The binder covers a face of β-strands, and the loops around them, on a C-type lysozyme inhibitor domain-containing protein from Nostocales. It is a 94-residue minibinder that lays helix 2 across the strands, with helices 1 and 4 reaching the edges of the site.

Target: MKFHKLLMTTTAIVSTFGLWNIDSTPVVAQSAHPLVCDWVQTTTPATNRIAFQRNNTVTILYALGKYDTYKWAAPNSSSGTVNLTNGIRWINSSISSFPPNRNERYALDKNSILSFLGKQYRCKK

Starting binder: MLKELKMLIEVVKKIPDEEKQKFLAGATVDTYVEAFVLGEGLSKEEAYKKLKEVLEEVREKLLDPKDEGMNKAYNLFMDYLEREFKEFLEEEAQ

Predicted starting complex, target first:
Amino acid sequence: MKFHKLLMTTTAIVSTFGLWNIDSTPVVAQSAHPLVCDWVQTTTPATNRIAFQRNNTVTILYALGKYDTYKWAAPNSSSGTVNLTNGIRWINSSISSFPPNRNERYALDKNSILSFLGKQYRCKK
Amino acid sequence: MLKELKMLIEVVKKIPDEEKQKFLAGATVDTYVEAFVLGEGLSKEEAYKKLKEVLEEVREKLLDPKDEGMNKAYNLFMDYLEREFKEFLEEEAQ
């Protein structure tokens, strides 16, 4: 009984820790991730903005008062696929809908210009 | 313009995450500055000054001074604007 309790406790801890390791969810690397920035569309006018945050949330602004929020995960790399989950579309601070999960390609070029969702962005520091 | 800005301040007020509040406030300020430059032909300096006047008018005419949430959200807009304007003026002085 005592060994079984320790095994179940260890299994729960290992399963939680193993999930992070198996899923390759790099909690530590989030603060250094190249996507973490406030991204301003490079066109004029700059209608779209995107904020990738260290707390694994992203806000995609389409127009003033109209934006999507997601949880995000991506490889610690200048290019790859970002997984967007738990989508919420907000209109004037009210929930409008729940966008489906999506996987979207991203790439940073040598000038740190982000190509994402069919547009190009510059990081605003 | 005044009522739209009040509505956008209210949008920011309702956001629980302060970093997200700051992002959206900053995005709004930048959009209005760009609209003044592109749509009204103002210099960037003139656009900053005009937006400051408009925001001060919103505070004076449309915000309840006792509504702490709205005033906190308003300050996120004004703080961003003032920082960006100061940085712009320092850049121009070089």

All structures and effects here are model predictions, untested at the bench. Each candidate makes one or more swaps in the incumbent, meaning the best binder so far, and is compared with it.

## Candidate 1: K14→A/E19→D

K14 in helix 1 rests against target S93, and E19 in helix 2 hydrogen-bonds to target Q53. With both swapped, predicted binding drops. The model cannot place this binder reliably. Both shorter side chains may fall short of their partners, but their effects can't be separated.

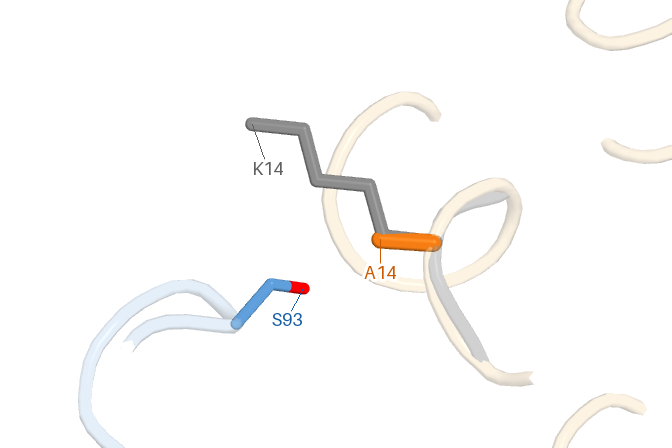
K14→A near target S93, overlaid on the earlier pose, with the old side chain gray, the new one orange and target residues blue. Each close-up shows one of several predicted models, with close polar atoms joined by dashes; some don't hold up in repeat predictions, and the text doesn't count them.

## Candidate 2: E10→K/P16→E/K20→I

E10 in helix 1 grazes target S93, loop residue P16 has no lasting contact, and K20 in helix 2 leans on target T69. The modelled grip tightens greatly, and all three swaps enter the incumbent. K10 and E16 find no steady partner, while I20 brushes target Q53, T57, T59 and T69. Isoleucine may suit those threonine methyl groups better than a charged lysine does, though no swap is tested alone.

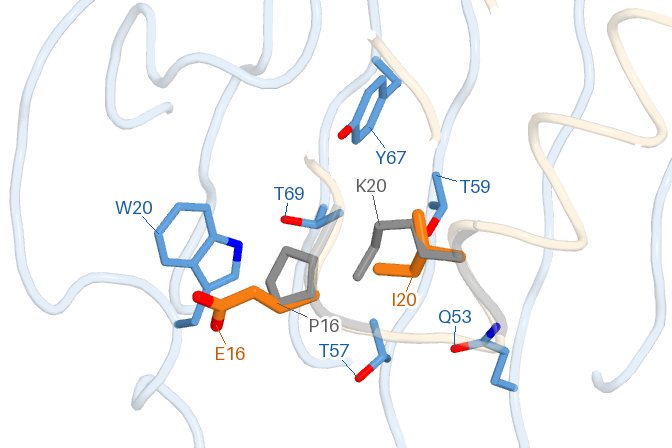
K20→I and P16→E, the old binder overlaid on the new pose, with target W20, Q53, T57, T59, Y67 and T69.

## Candidate 3: D17→T/T28→I

D17, in the loop before helix 2, skims target N55, while T28 in that helix sits against target L64. This variant is predicted to be a much weaker binder than the incumbent, and has no dependable pose. Isoleucine beside leucine sounds attractive, but it may crowd the spot, or losing the aspartate may be what hurts.

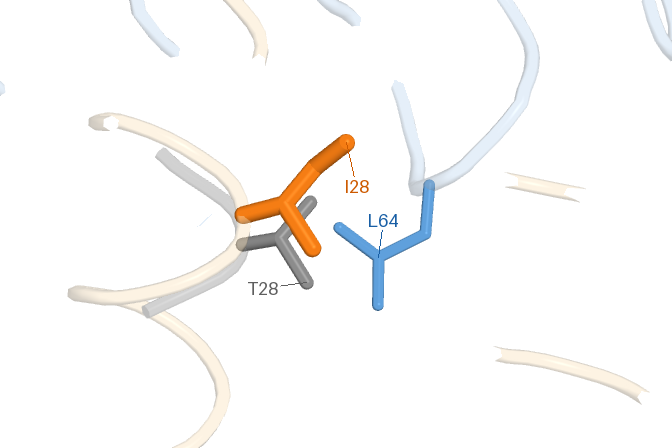
T28→I beside target L64.

## Candidate 4: F23→Y

F23 in helix 2 nestles among target D38, R49, I50, A51, T59 and L61. Computed binding falls sharply. Y23 keeps only D38, A51 and T59 of that set. Binder E19 gains a backbone hydrogen bond with target Q53 and binder I20 settles on target T57, but binder D30 ends up near the like-charged target D38. The added hydroxyl probably keeps the ring from seating properly.

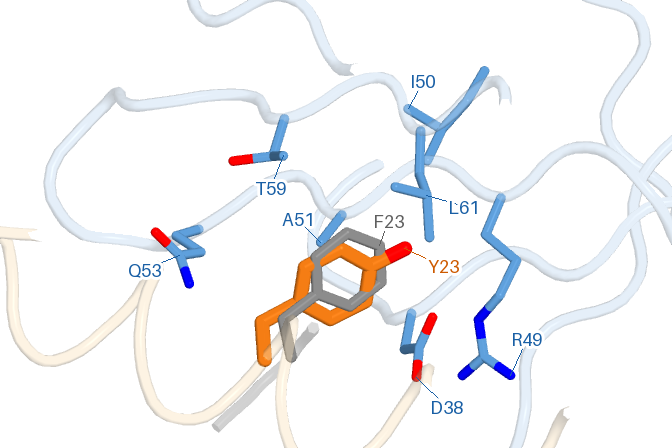
F23→Y among target D38, R49, I50, A51, Q53, T59 and L61.

## Candidate 5: D17→Y

Here D17, with its light touch on target N55, changes alone. The predicted grip loosens. Y17 makes no stable contact with the target, which suggests that a small polar side chain fits this loop better than a bulky ring.

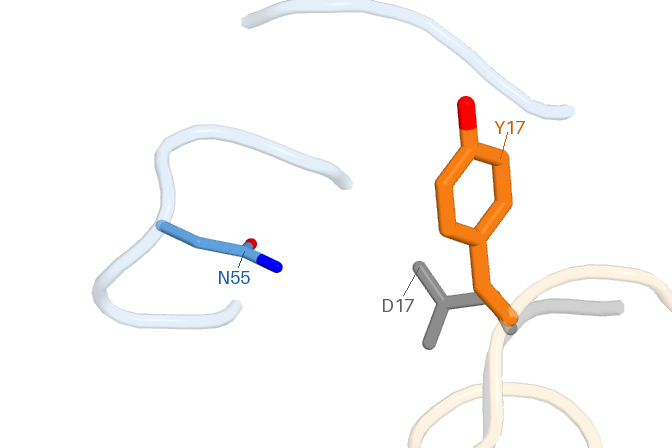
D17→Y near target N55.

## Candidate 6: E4→F/F23→A

E4 in helix 1 has no regular target partner, whereas F23 fills the patch around target I50 and A51. The variant comes out as a far weaker binder in the model, with no trustworthy placement. Removing the ring is the likely cause, since a methyl group cannot cover that surface, although F4 could contribute.

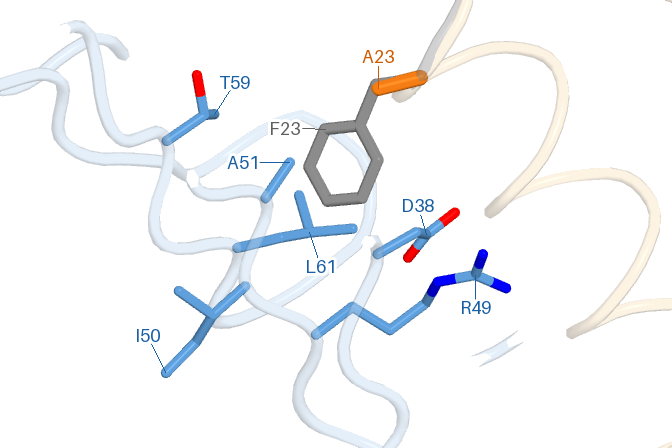
F23→A, overlaid on the earlier pose, with target D38, R49, I50, A51, T59 and L61.

## Candidate 7: E16→I/T31→Y/E34→L

E16 has no steady contact. In helix 2, T31 meets target L64, and E34 lies on target P45 while hydrogen-bonding to the backbone of target A46. Expected binding drops steeply, and the pose is uncertain. Leucine's side chain cannot make that hydrogen bond and tyrosine may be too big at 31, so either could be responsible.

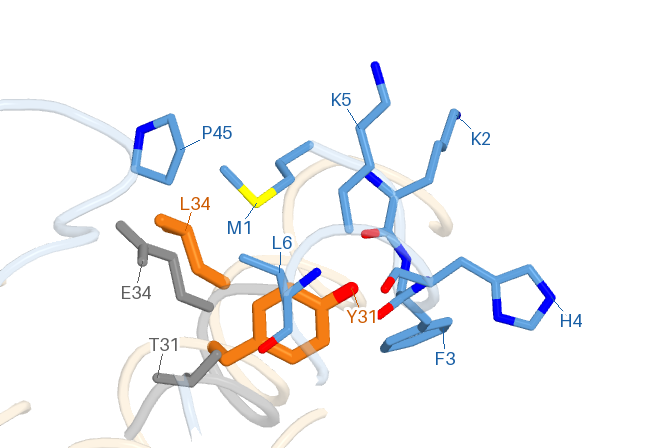
T31→Y and E34→L, overlaid on the earlier pose, with target M1 through L6 and P45.

## Candidate 8: E87→Y

E87 in helix 4 forms a salt bridge with target K125. The computed grip neither tightens nor loosens, so E87 stays. Y87 lies against the same lysine, and that packing plausibly makes up for the lost charge pair.

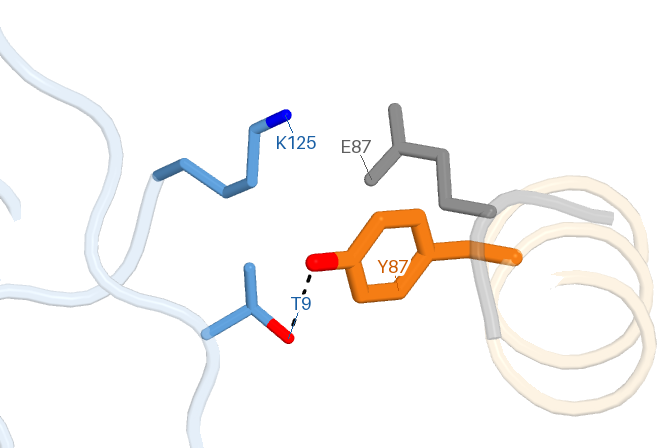
E87→Y with target T9 and K125.

## Candidate 9: E16→M

Loop residue E16 holds nothing on the target consistently. Set against the incumbent, the variant is predicted to be an equivalent binder, and it isn't kept. M16 also finds no partner, which probably explains the indifference.

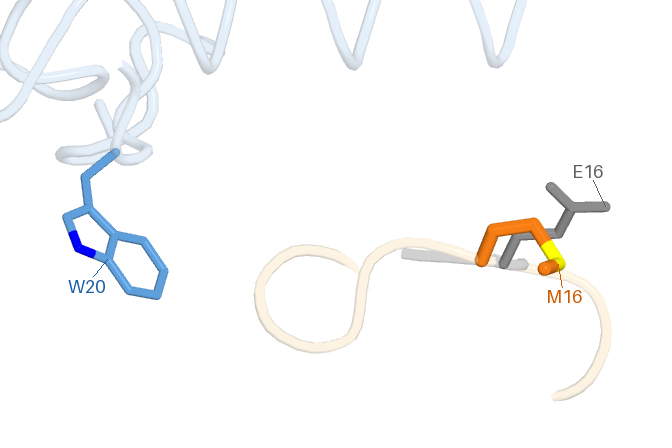
E16→M with target W20.

## Candidate 10: F77→I

F77 sits in helix 4 with no sustained target contact. Predicted binding rises, and I77 joins the incumbent. It doesn't engage the target either, but binder K14 gains a hydrogen bond to target S94. The effect looks indirect, perhaps through a change in how the binder's helices pack together.

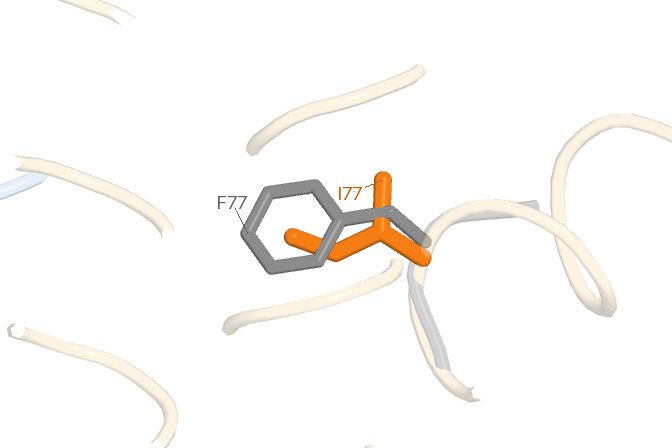
F77→I, with no target residue near enough to draw.

## Candidate 11: K3→E/I15→G

K3 in helix 1 has no stable target partner, and loop residue I15 presses on target Y67. The modelled grip tightens, so both swaps carry forward. G15 only grazes Y67, but binder M7 now meets target N92, and binder V11 rests on target G65 and S93. In exchange, V11 loses its backbone hydrogen bond with target S93, binder K14 its bond to target S94, and binder L24 its contact with target L61. Glycine may let helix 1 resettle against the target loops, though the charge reversal at 3 could also matter.

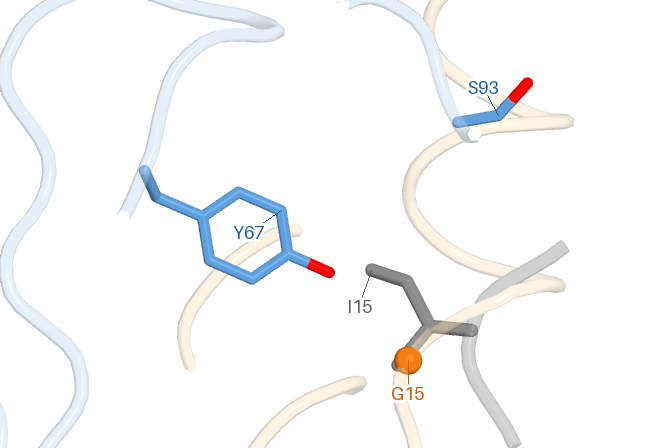
I15→G with target Y67 and S93.

## Candidate 12: E19→T/A27→Y/D30→E

All three are in helix 2. E19 touches and hydrogen-bonds to target Q53, A27 sits against target R49, and D30 forms a salt bridge with that arginine. The variant is computed to be a much weaker binder, and no reliable pose emerges. Tyrosine in an alanine-sized space is a natural suspect, but it isn't tested alone.

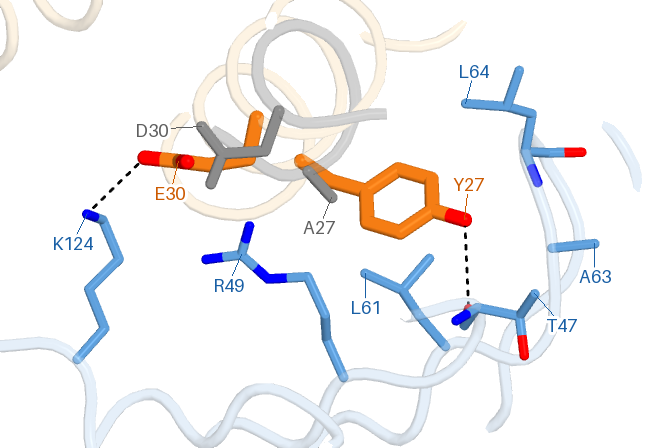
A27→Y and D30→E with target T47, R49, L61, A63, L64 and K124.

## Candidate 13: F23→Q

F23 still lies across the target strands, reaching R49, I50 and L61 among others. Predicted binding plunges, and the model finds no convincing placement. A flexible, polar amide is presumably a poor substitute for a flat hydrophobic ring here.

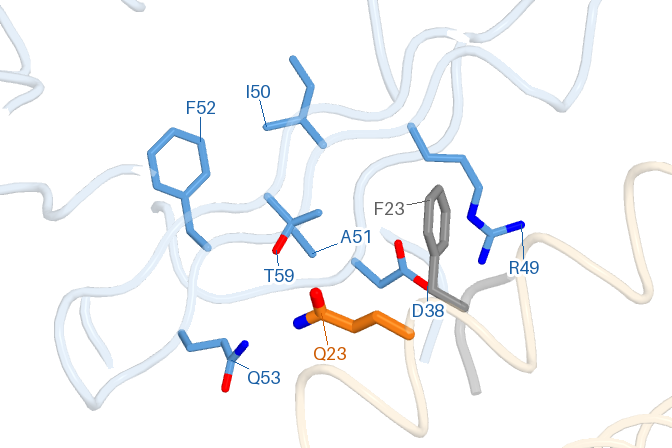
F23→Q with target D38, R49, I50, A51, F52, Q53 and T59.

## Candidate 14: L24→R/E34→Y

L24 in helix 2 contacts target Y67, while E34 holds the target loop at P45 and A46. The expected grip loosens greatly, leaving the pose unresolved. Putting a charge into a hydrophobic contact and disturbing the backbone hydrogen bond are both plausible causes.

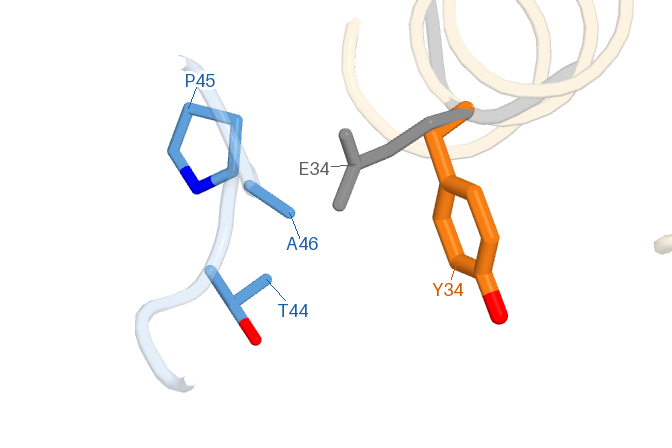
E34→Y, overlaid on the earlier pose, with target T44, P45 and A46.

## Candidate 15: D30→E

D30, the salt-bridge partner of target R49, is lengthened by one methylene. The model rates the variant an equivalent binder, so D30 remains. E30 lies along R49 and pairs with target K124 instead. Binder D17 and E19 lose their hydrogen bonds to target Q53, and binder A27 comes off R49. The new charge pair may offset those losses. This also points to E19→T or A27→Y as the likelier trouble in candidate 12.

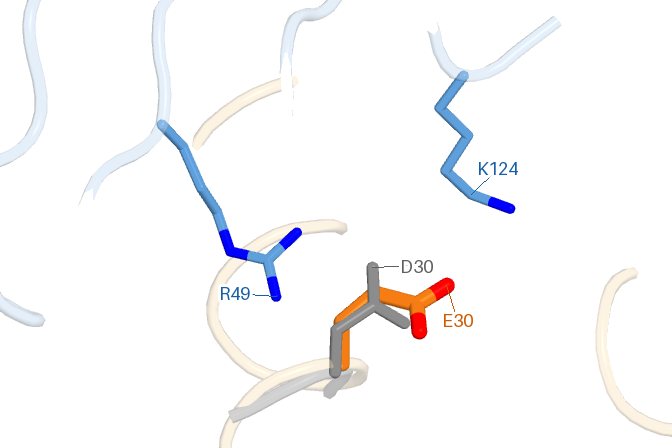
D30→E with target R49 and K124.

## Candidate 16: D17→P/F23→V

In this incumbent, D17 hydrogen-bonds to target Q53 and N55, and F23 occupies its usual patch. Modelled binding falls a long way. P17 has no lasting contact, V23 reaches only target A51, and the binder shifts. Its I20, T31 and E34 pick up target Y67, T47 and T44 respectively, while its M7 leaves target N92 and its V11 leaves target G65 and S93. Valine is probably too small to anchor helix 2, though proline may add to the damage.

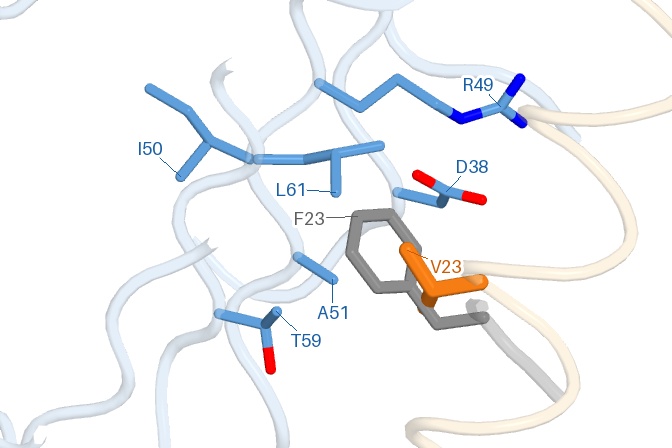
F23→V with target D38, R49, I50, A51, T59 and L61.

## What the predictions favor

The best design is candidate 11, which carries K3→E/E10→K/I15→G/P16→E/K20→I/F77→I. It is predicted to bind far better than the starting binder, with a confidently modelled interface.

Final binder: MLEELKMLIKVVKKGEDEEIQKFLAGATVDTYVEAFVLGEGLSKEEAYKKLKEVLEEVREKLLDPKDEGMNKAYNLIMDYLEREFKEFLEEEAQ

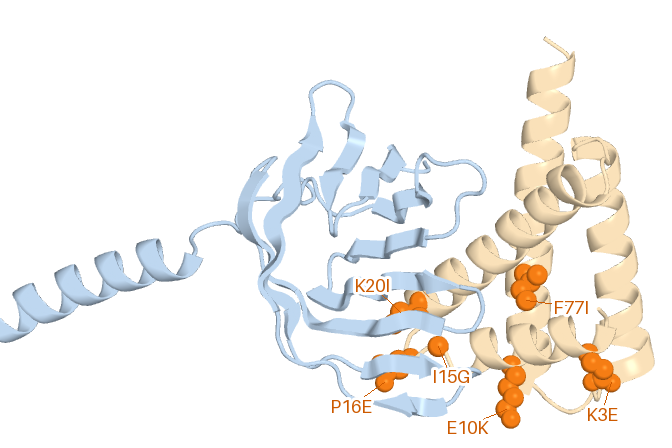
The whole final complex, with the target pale blue, the binder pale orange and side chains that differ from the start as orange spheres.

Above all, the predictions favor phenylalanine at binder position 23, spread over target D38, R49, I50, A51, T59 and L61. Tyrosine and glutamine each do much worse alone, as do alanine and valine alongside other swaps.

Around that anchor, the favored design packs L24 against target Y67, L8, T31 and Y32 against target L64, L38 against target T44 and P45, and M7 and V11 against target N92. Its polar side chains hold the rim: D17 and E19 at target Q53, D30 at target R49, E34 at the target A46 backbone, and E84 at target K124. Binder position 30 accepts either acid, 16 tolerates methionine, and 87 tolerates tyrosine.

The predicted gains come from outside the anchor: isoleucine at 77 on its own, and isoleucine at 20 and glycine at 15 as parts of combinations. Avoid replacing F23 or putting tyrosine at 17. On the less direct evidence of combined swaps, also avoid a positive charge at 24, extra bulk at 27, 28 or 31, and giving up the glutamates at 19 and 34.